This review covers a minibinder of 88 residues aimed at the HTH LytTR-type domain-containing protein from Chitinophaga. LytTR domains typically bind DNA. Nobody has tested binding in the laboratory: the structures and the effects of mutations alike are computed by a structure prediction model.

Target sequence: MLKLASFYTSWEGQSTRIALEELMFVEIMEDSCVLHLEDSRVMSDNGAEKIMSYLPEDSFLRVRHKYMINLKYVTDINEDYVYVGTIRIALRSRVQRMN

Starting binder sequence: QDELEEIEEALEKARLEIYQIFKAILGLLDEDEDEDDEDESVEDPDEEDPEDEADYRRELRRLLAQFRLRIRRYRLLKRLYRRVLRRQ

Co-folded model of the target and the binder:
Amino acid sequence: MLKLASFYTSWEGQSTRIALEELMFVEIMEDSCVLHLEDSRVMSDNGAEKIMSYLPEDSFLRVRHKYMINLKYVTDINEDYVYVGTIRIALRSRVQRMN
Amino acid sequence: QDELEEIEEALEKARLEIYQIFKAILGLLDEDEDEDDEDESVEDPDEEDPEDEADYRRELRRLLAQFRLRIRRYRLLKRLYRRVLRRQ
């Protein structure tokens, strides 16, 4: 089976096709997710486990139970952040560097 | 054709290596946000074995450097792949 180059998800009754190669990272909410694509964002009624079931094994990595990051889009990393496309994601939830 | 298959295999291997290194980094960072780091060790000089902290930082730096190198190589492989595709 030619897998999943894409999958469908829904938001408020509207179905949207998601191309896996364009999916940079997933932002995890309580009962929903925000799918961050190269040029857009797509809301999904699906929770993290459902979205994760569509993702290829070894391609996405979950960070702090809040993000699933497509390794294809990672550009840099340091002790505090991983850089994904045009944004950075904290590797630890509460970096106590306010001093 | 055979060249394409070789490059495709190299790309997949490189991706898997990057995945494993990232997992190792996350494991070393101890993803729990409550994890005490330098803030709590500020006033407790007898808590920390200096050799263990040095080992931790050395391994973290090694993994980060490895990760950056592998990302750079992966990007180069992707450019090579696209180039070969155009000539086929």

The starting design is two helices joined by a long, acidic loop, and in the model both helices lie against the target. On helix 1, binder F22 reaches target residues L61, V63, L71, I77, V82 and L91, a largely nonpolar patch. Around it, binder Y19 touches target D58, L61 and L71, binder L26 touches V63, and binder R15 hydrogen-bonds to the backbone of D58 and to S59. On helix 2, binder L64 covers target I77, N78 and E79, F67 covers V74 and I77, and two arginines form salt bridges: R57 with target E79, and R68 with target D76. Each candidate below is compared with the incumbent, the best design so far, and replaces it only if the modelled interaction gets stronger.

The first candidate carries F22L/L60N, and the modelled interaction gets much weaker. Binder F22 sits in the middle of helix 1's nonpolar contacts, while L60, on helix 2, only grazes target E79. With both changed, the model no longer settles on a reliable placement. Losing the aromatic ring at 22 may contribute, but the pair cannot be separated here.

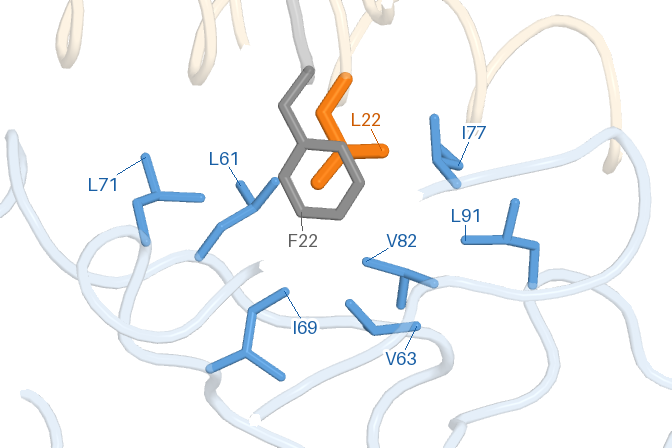
Close-up of F22L, with the old side chain in gray, the new one in orange and target residues L61, V63, I69, L71, I77, V82 and L91 in blue. Each close-up shows one of several predicted models, with close polar atoms joined by dashes; the discussion ignores those that don't recur across predictions.

Next comes I25A/L60V, and again the modelled interaction becomes much weaker than the incumbent's. Binder I25, on helix 1, rests against target I77, and L60 lies near target E79. The new pair leaves no trustworthy pose to read contacts from. Alanine's smaller side chain probably gives up nonpolar contact with I77, though the valine may also matter.

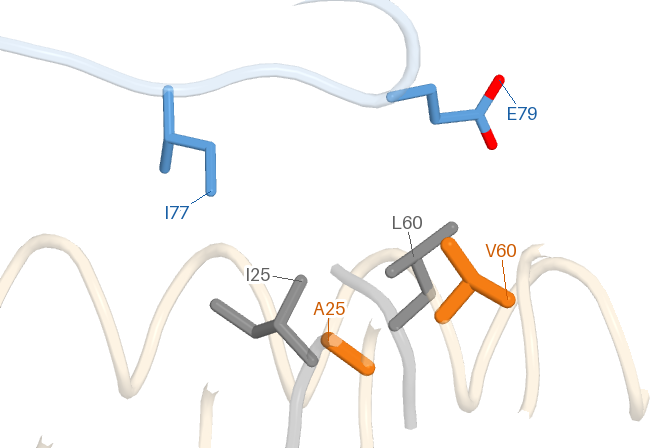
Close-up of L60V and I25A, with target residues I77 and E79.

F67R makes the modelled interaction much weaker. In the incumbent, binder F67 on helix 2 lies against target V74 and I77, both nonpolar. Placing a positively charged arginine there likely suits these neighbors badly, and the model finds no dependable arrangement for the complex.

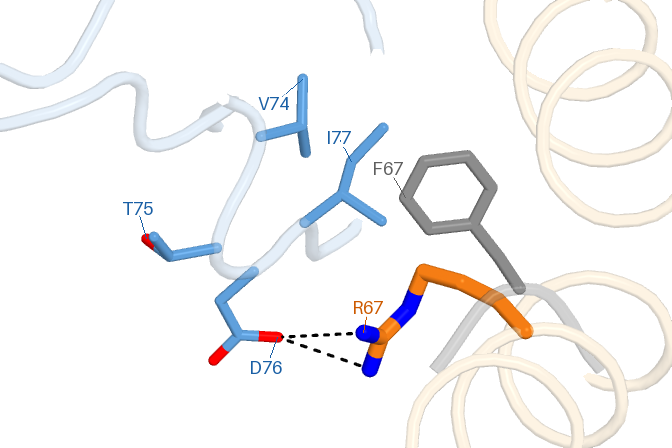
Close-up of F67R, with target residues V74, T75, D76 and I77.

The next candidate is L60V alone. Its modelled interaction is weaker than the incumbent's, a plain loss. At the site itself, contact with target E79 actually becomes firmer. But the binder shifts: R15 loses its hydrogen bond to the backbone of D58, L16 leaves D58, and Y19 leaves L71, while I18 picks up L71. The contact at 60 does not explain the result; the losses on helix 1 may.

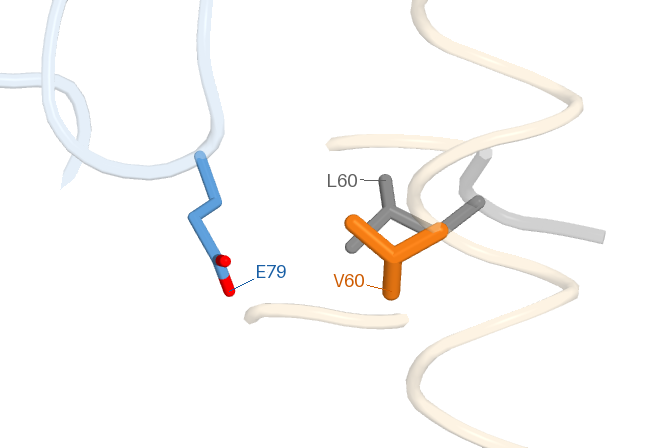
Close-up of L60V, with target residue E79.

With F22A, the modelled interaction weakens plainly. Of the six target residues that binder F22 touches, A22 keeps only L61. Binder L26 gains contact with L61, while Y19 loses it. The likely reason is size: alanine is too small to fill the space the phenylalanine occupied among these nonpolar residues.

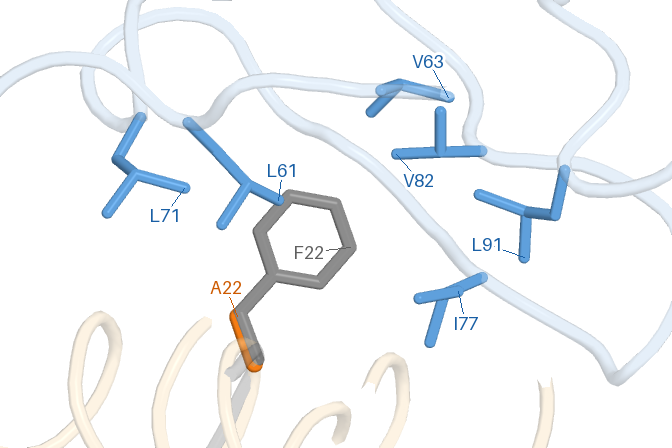
Close-up of F22A, with target residues L61, V63, L71, I77, V82 and L91.

L64Y gives a modelled interaction that is weaker than the incumbent's. On helix 2, the tyrosine still covers target I77, N78 and E79 as the leucine did, and adds a hydrogen bond to the backbone of E79. Binder L26 also gains L61. Against that, binder R57 loses its salt bridge with E79, and losing that charge pairing may outweigh the gains.

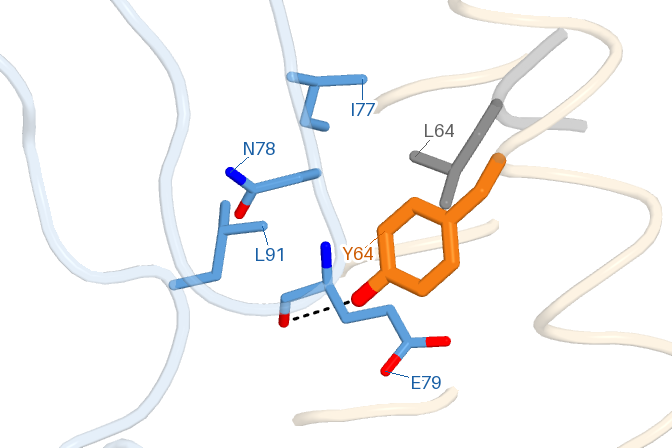
Close-up of L64Y, with target residues I77, N78, E79 and L91.

L16N/L64Y leaves the modelled interaction much weaker. Y64 again touches target I77, N78 and E79, this time without the hydrogen bond. On helix 1, L16 had lain against target D58, and N16 hardly meets it. Binder R15 loses its hydrogen bond to the backbone of D58 and rests on S59 instead. As L64Y alone costs less, L16N probably adds harm, perhaps because asparagine offers less nonpolar surface than leucine.

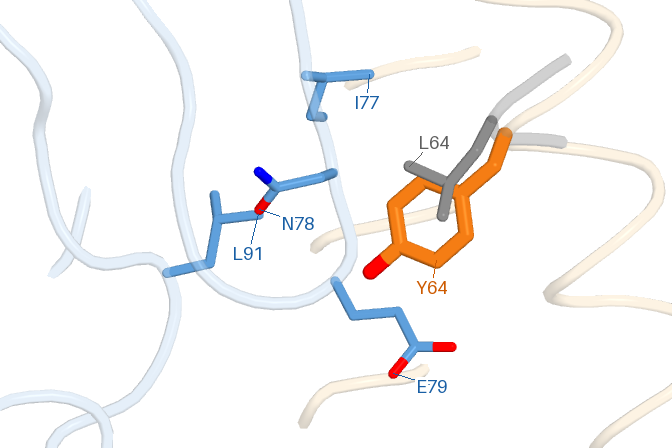
Close-up of L64Y, with target residues I77, N78, E79 and L91.

In R15N/F22I, the modelled interaction is plainly weaker than the incumbent's. N15 holds no lasting contact, so the hydrogen bonds of R15 to target D58 and S59 disappear. I22 touches only target L71 and V74. The binder shifts, with L26 moving from V63 to L61, I77 and L91, while L16 leaves D58 and Y19 leaves L61. Isoleucine's smaller, nonaromatic side chain may fill the patch less well, but the loss at 15 could matter as much.

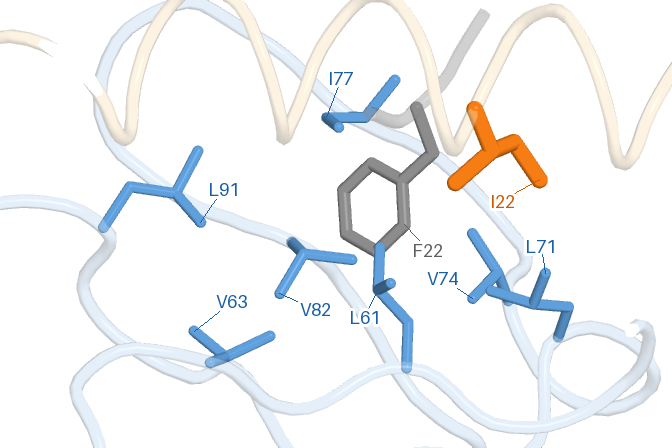
Close-up of F22I, with target residues L61, V63, L71, V74, I77, V82 and L91.

E33D produces essentially no change in the modelled interaction, and the incumbent stays. Binder E33, in the loop, hydrogen-bonds to target S93; the shorter D33 has no stable partner. Binder L26 gains contact with L61. The lost hydrogen bond is apparently worth little in this model.

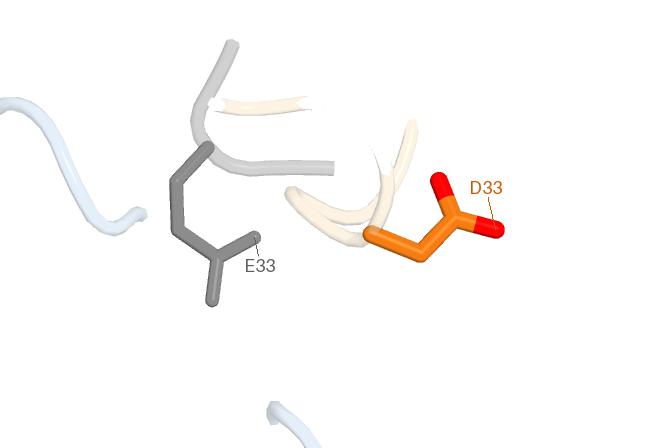
Close-up of E33D, with no target residue close enough to be drawn.

For E35R/L64R, the modelled interaction is much weaker. Binder E35 had only brushed target R92, and R35 finds no steady partner. R64 keeps target N78 and E79 and hydrogen-bonds to the backbone of E79, but drops I77. There are gains elsewhere, a salt bridge from binder D32 to target R92 and a hydrogen bond from binder R75 to the backbone of T75. R15 loses its hydrogen bonds to D58 and S59, however, and R57 its salt bridge with E79. A charged side chain at 64 probably suits the nonpolar I77 poorly, though E35R shares the blame or may hold it.

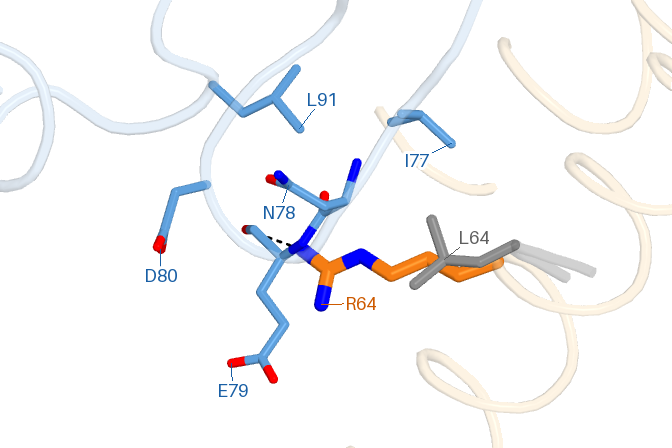
Close-up of L64R, with target residues I77, N78, E79, D80 and L91.

K23V leaves the modelled interaction about where it was. Binder K23 lies against target L61 on helix 1, and V23 has no lasting contact. I18 gains target L71, while R15 loses its hydrogen bond to the backbone of D58, and both L16 and Y19 leave D58. So many losses would suggest a weaker result, and the contacts do not explain why none appears.

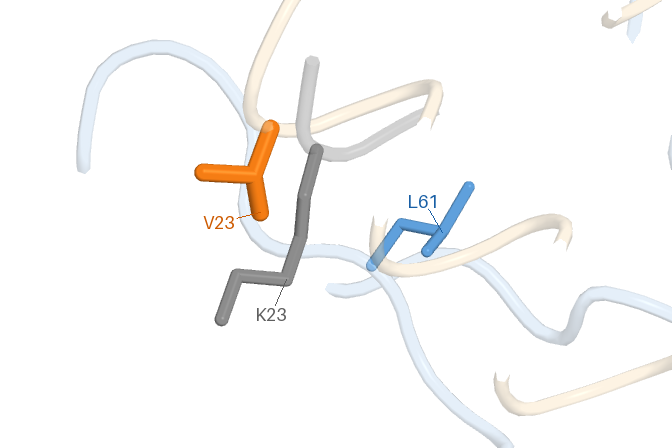
Close-up of K23V, with target residue L61.

F22M/L26F makes the modelled interaction much weaker. The mutations change the large side chain in the middle of helix 1's contacts and its neighbor L26, which touches target V63. No credible pose comes out, so there are no new contacts to compare. Methionine lacks phenylalanine's aromatic ring, which may hurt, but the share of each mutation is unknown.

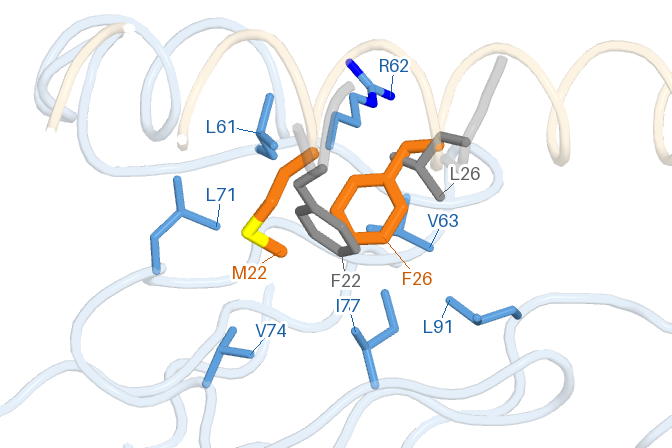
Close-up of F22M and L26F, with target residues L61, R62, V63, L71, V74, I77 and L91.

With F67L, the modelled interaction gets stronger, and this candidate becomes the incumbent. L67 keeps target I77 and gives up V74. On helix 1, I18 gains target L71 and L26 gains L61, while I25 loses I77. Leucine stays nonpolar but is smaller than phenylalanine, which may let the helices settle better against the target.

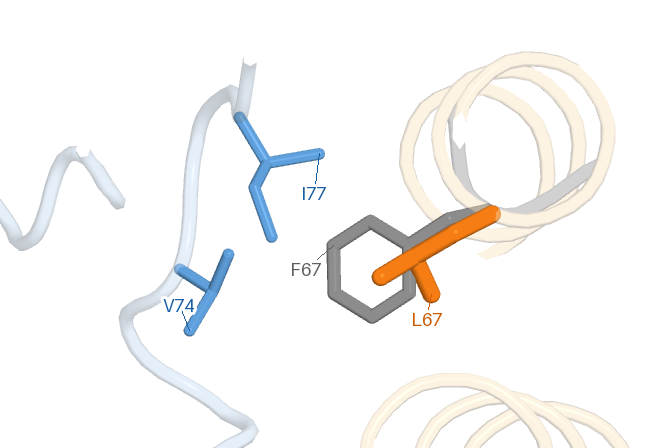
Close-up of F67L, with target residues V74 and I77.

L26F, now on the F67L background, gives a much weaker modelled interaction. In the new incumbent, binder L26 touches target L61 and V63. F26 keeps both and adds L91, but F22 loses its own contact with L91. The bulkier ring possibly crowds its neighbor, and one more contact at 26 does not make up for it.

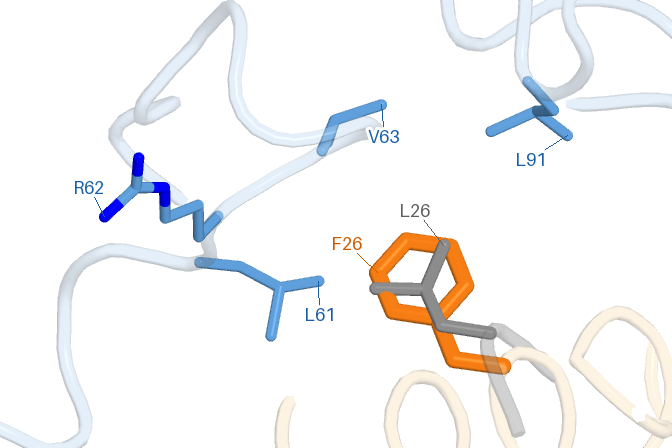
Close-up of L26F, with target residues L61, R62, V63 and L91.

E33D, tried again on this background, leaves the modelled interaction about the same. E33 has no lasting contact in this incumbent, whereas D33 forms a salt bridge with target R94. The opposite charges pair as expected, yet the prediction shows no clear benefit, perhaps because the pairing adds little to the rest of the interface.

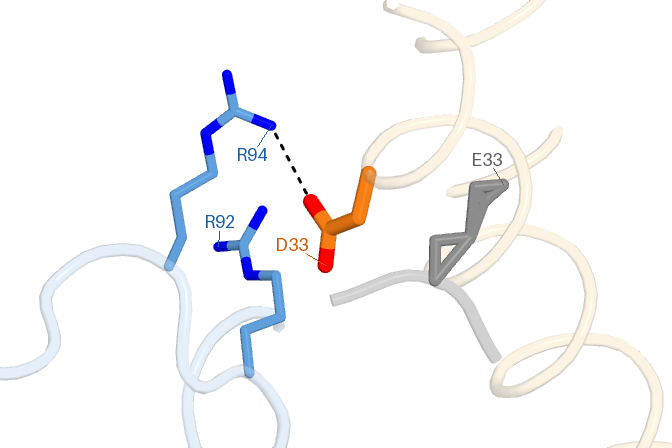
Close-up of E33D, with target residues R92 and R94.

R15L/Y19K makes the modelled interaction stronger, and the pair is carried forward. In the incumbent, R15 bonds with target D58 and S59 and touches K72; L15 gives up the polar bonds, keeps K72 and adds L71. Y19 had touched target D58, L61 and L71. K19 keeps the two leucines and hydrogen-bonds to the backbone of E57 and F60. The lysine's new polar contacts may offset those lost at 15, but the two mutations are not tested apart.

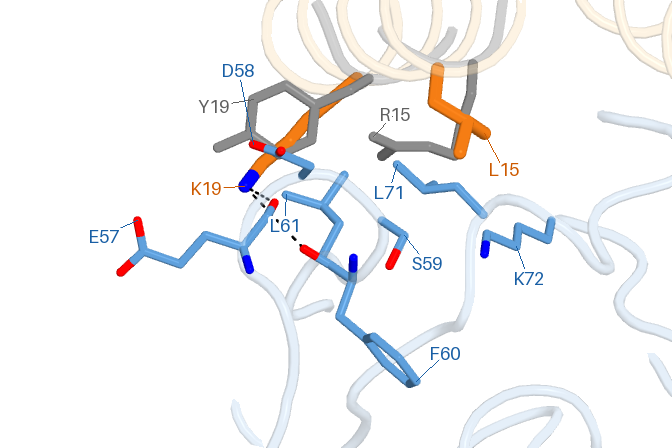
Close-up of Y19K and R15L, with target residues E57, D58, S59, F60, L61, L71 and K72.

The best design overall is therefore the start with F67L, R15L and Y19K, and its modelled interaction is far stronger than the starting design's. The predicted pose is confident. F22 still holds target L61, L71, I77, V82 and L91, and the salt bridge to target E79 now comes from binder R61.

Final binder sequence: QDELEEIEEALEKALLEIKQIFKAILGLLDEDEDEDDEDESVEDPDEEDPEDEADYRRELRRLLAQLRLRIRRYRLLKRLYRRVLRRQ

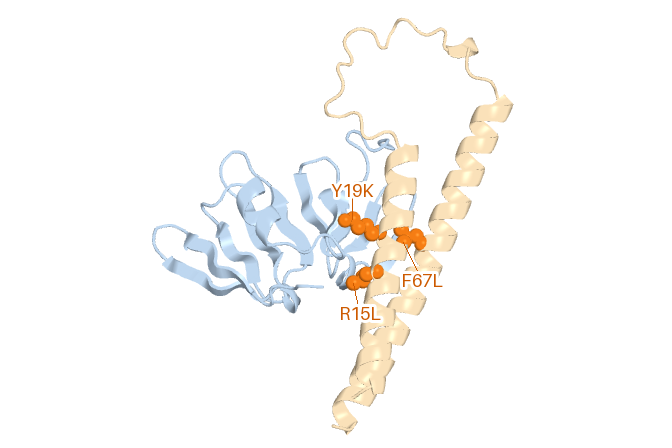
The whole final complex, with the target in pale blue, the binder in pale orange and the side chains that differ from the start as orange spheres.

For this target, the predictions favor a nonpolar core on helix 1, flanked by polar and charged contacts. Position 22 carries much of it and wants phenylalanine: alanine alone weakens the modelled interaction, and leucine, isoleucine and methionine fare no better, though each came with a second mutation. Position 26 favors leucine over the bulkier phenylalanine. On helix 2, position 67 wants a nonpolar side chain of moderate size: leucine beats phenylalanine, and arginine is to be avoided. Leucine is also the safer choice at 64, where tyrosine weakens the prediction and arginine does worse in a pair, and at 60, where even valine costs something. Keeping L16 and I25 looks sensible, although the evidence comes only from pairs. Leucine at 15 with lysine at 19 is favored as a combination, with the credit unassigned. Positions 23 and 33 tolerate the changes tried, so they are weak places to look for gains. Across the site, the computed results warn against judging a mutation by its own new contact: several candidates gain one and still lose ground as contacts elsewhere give way.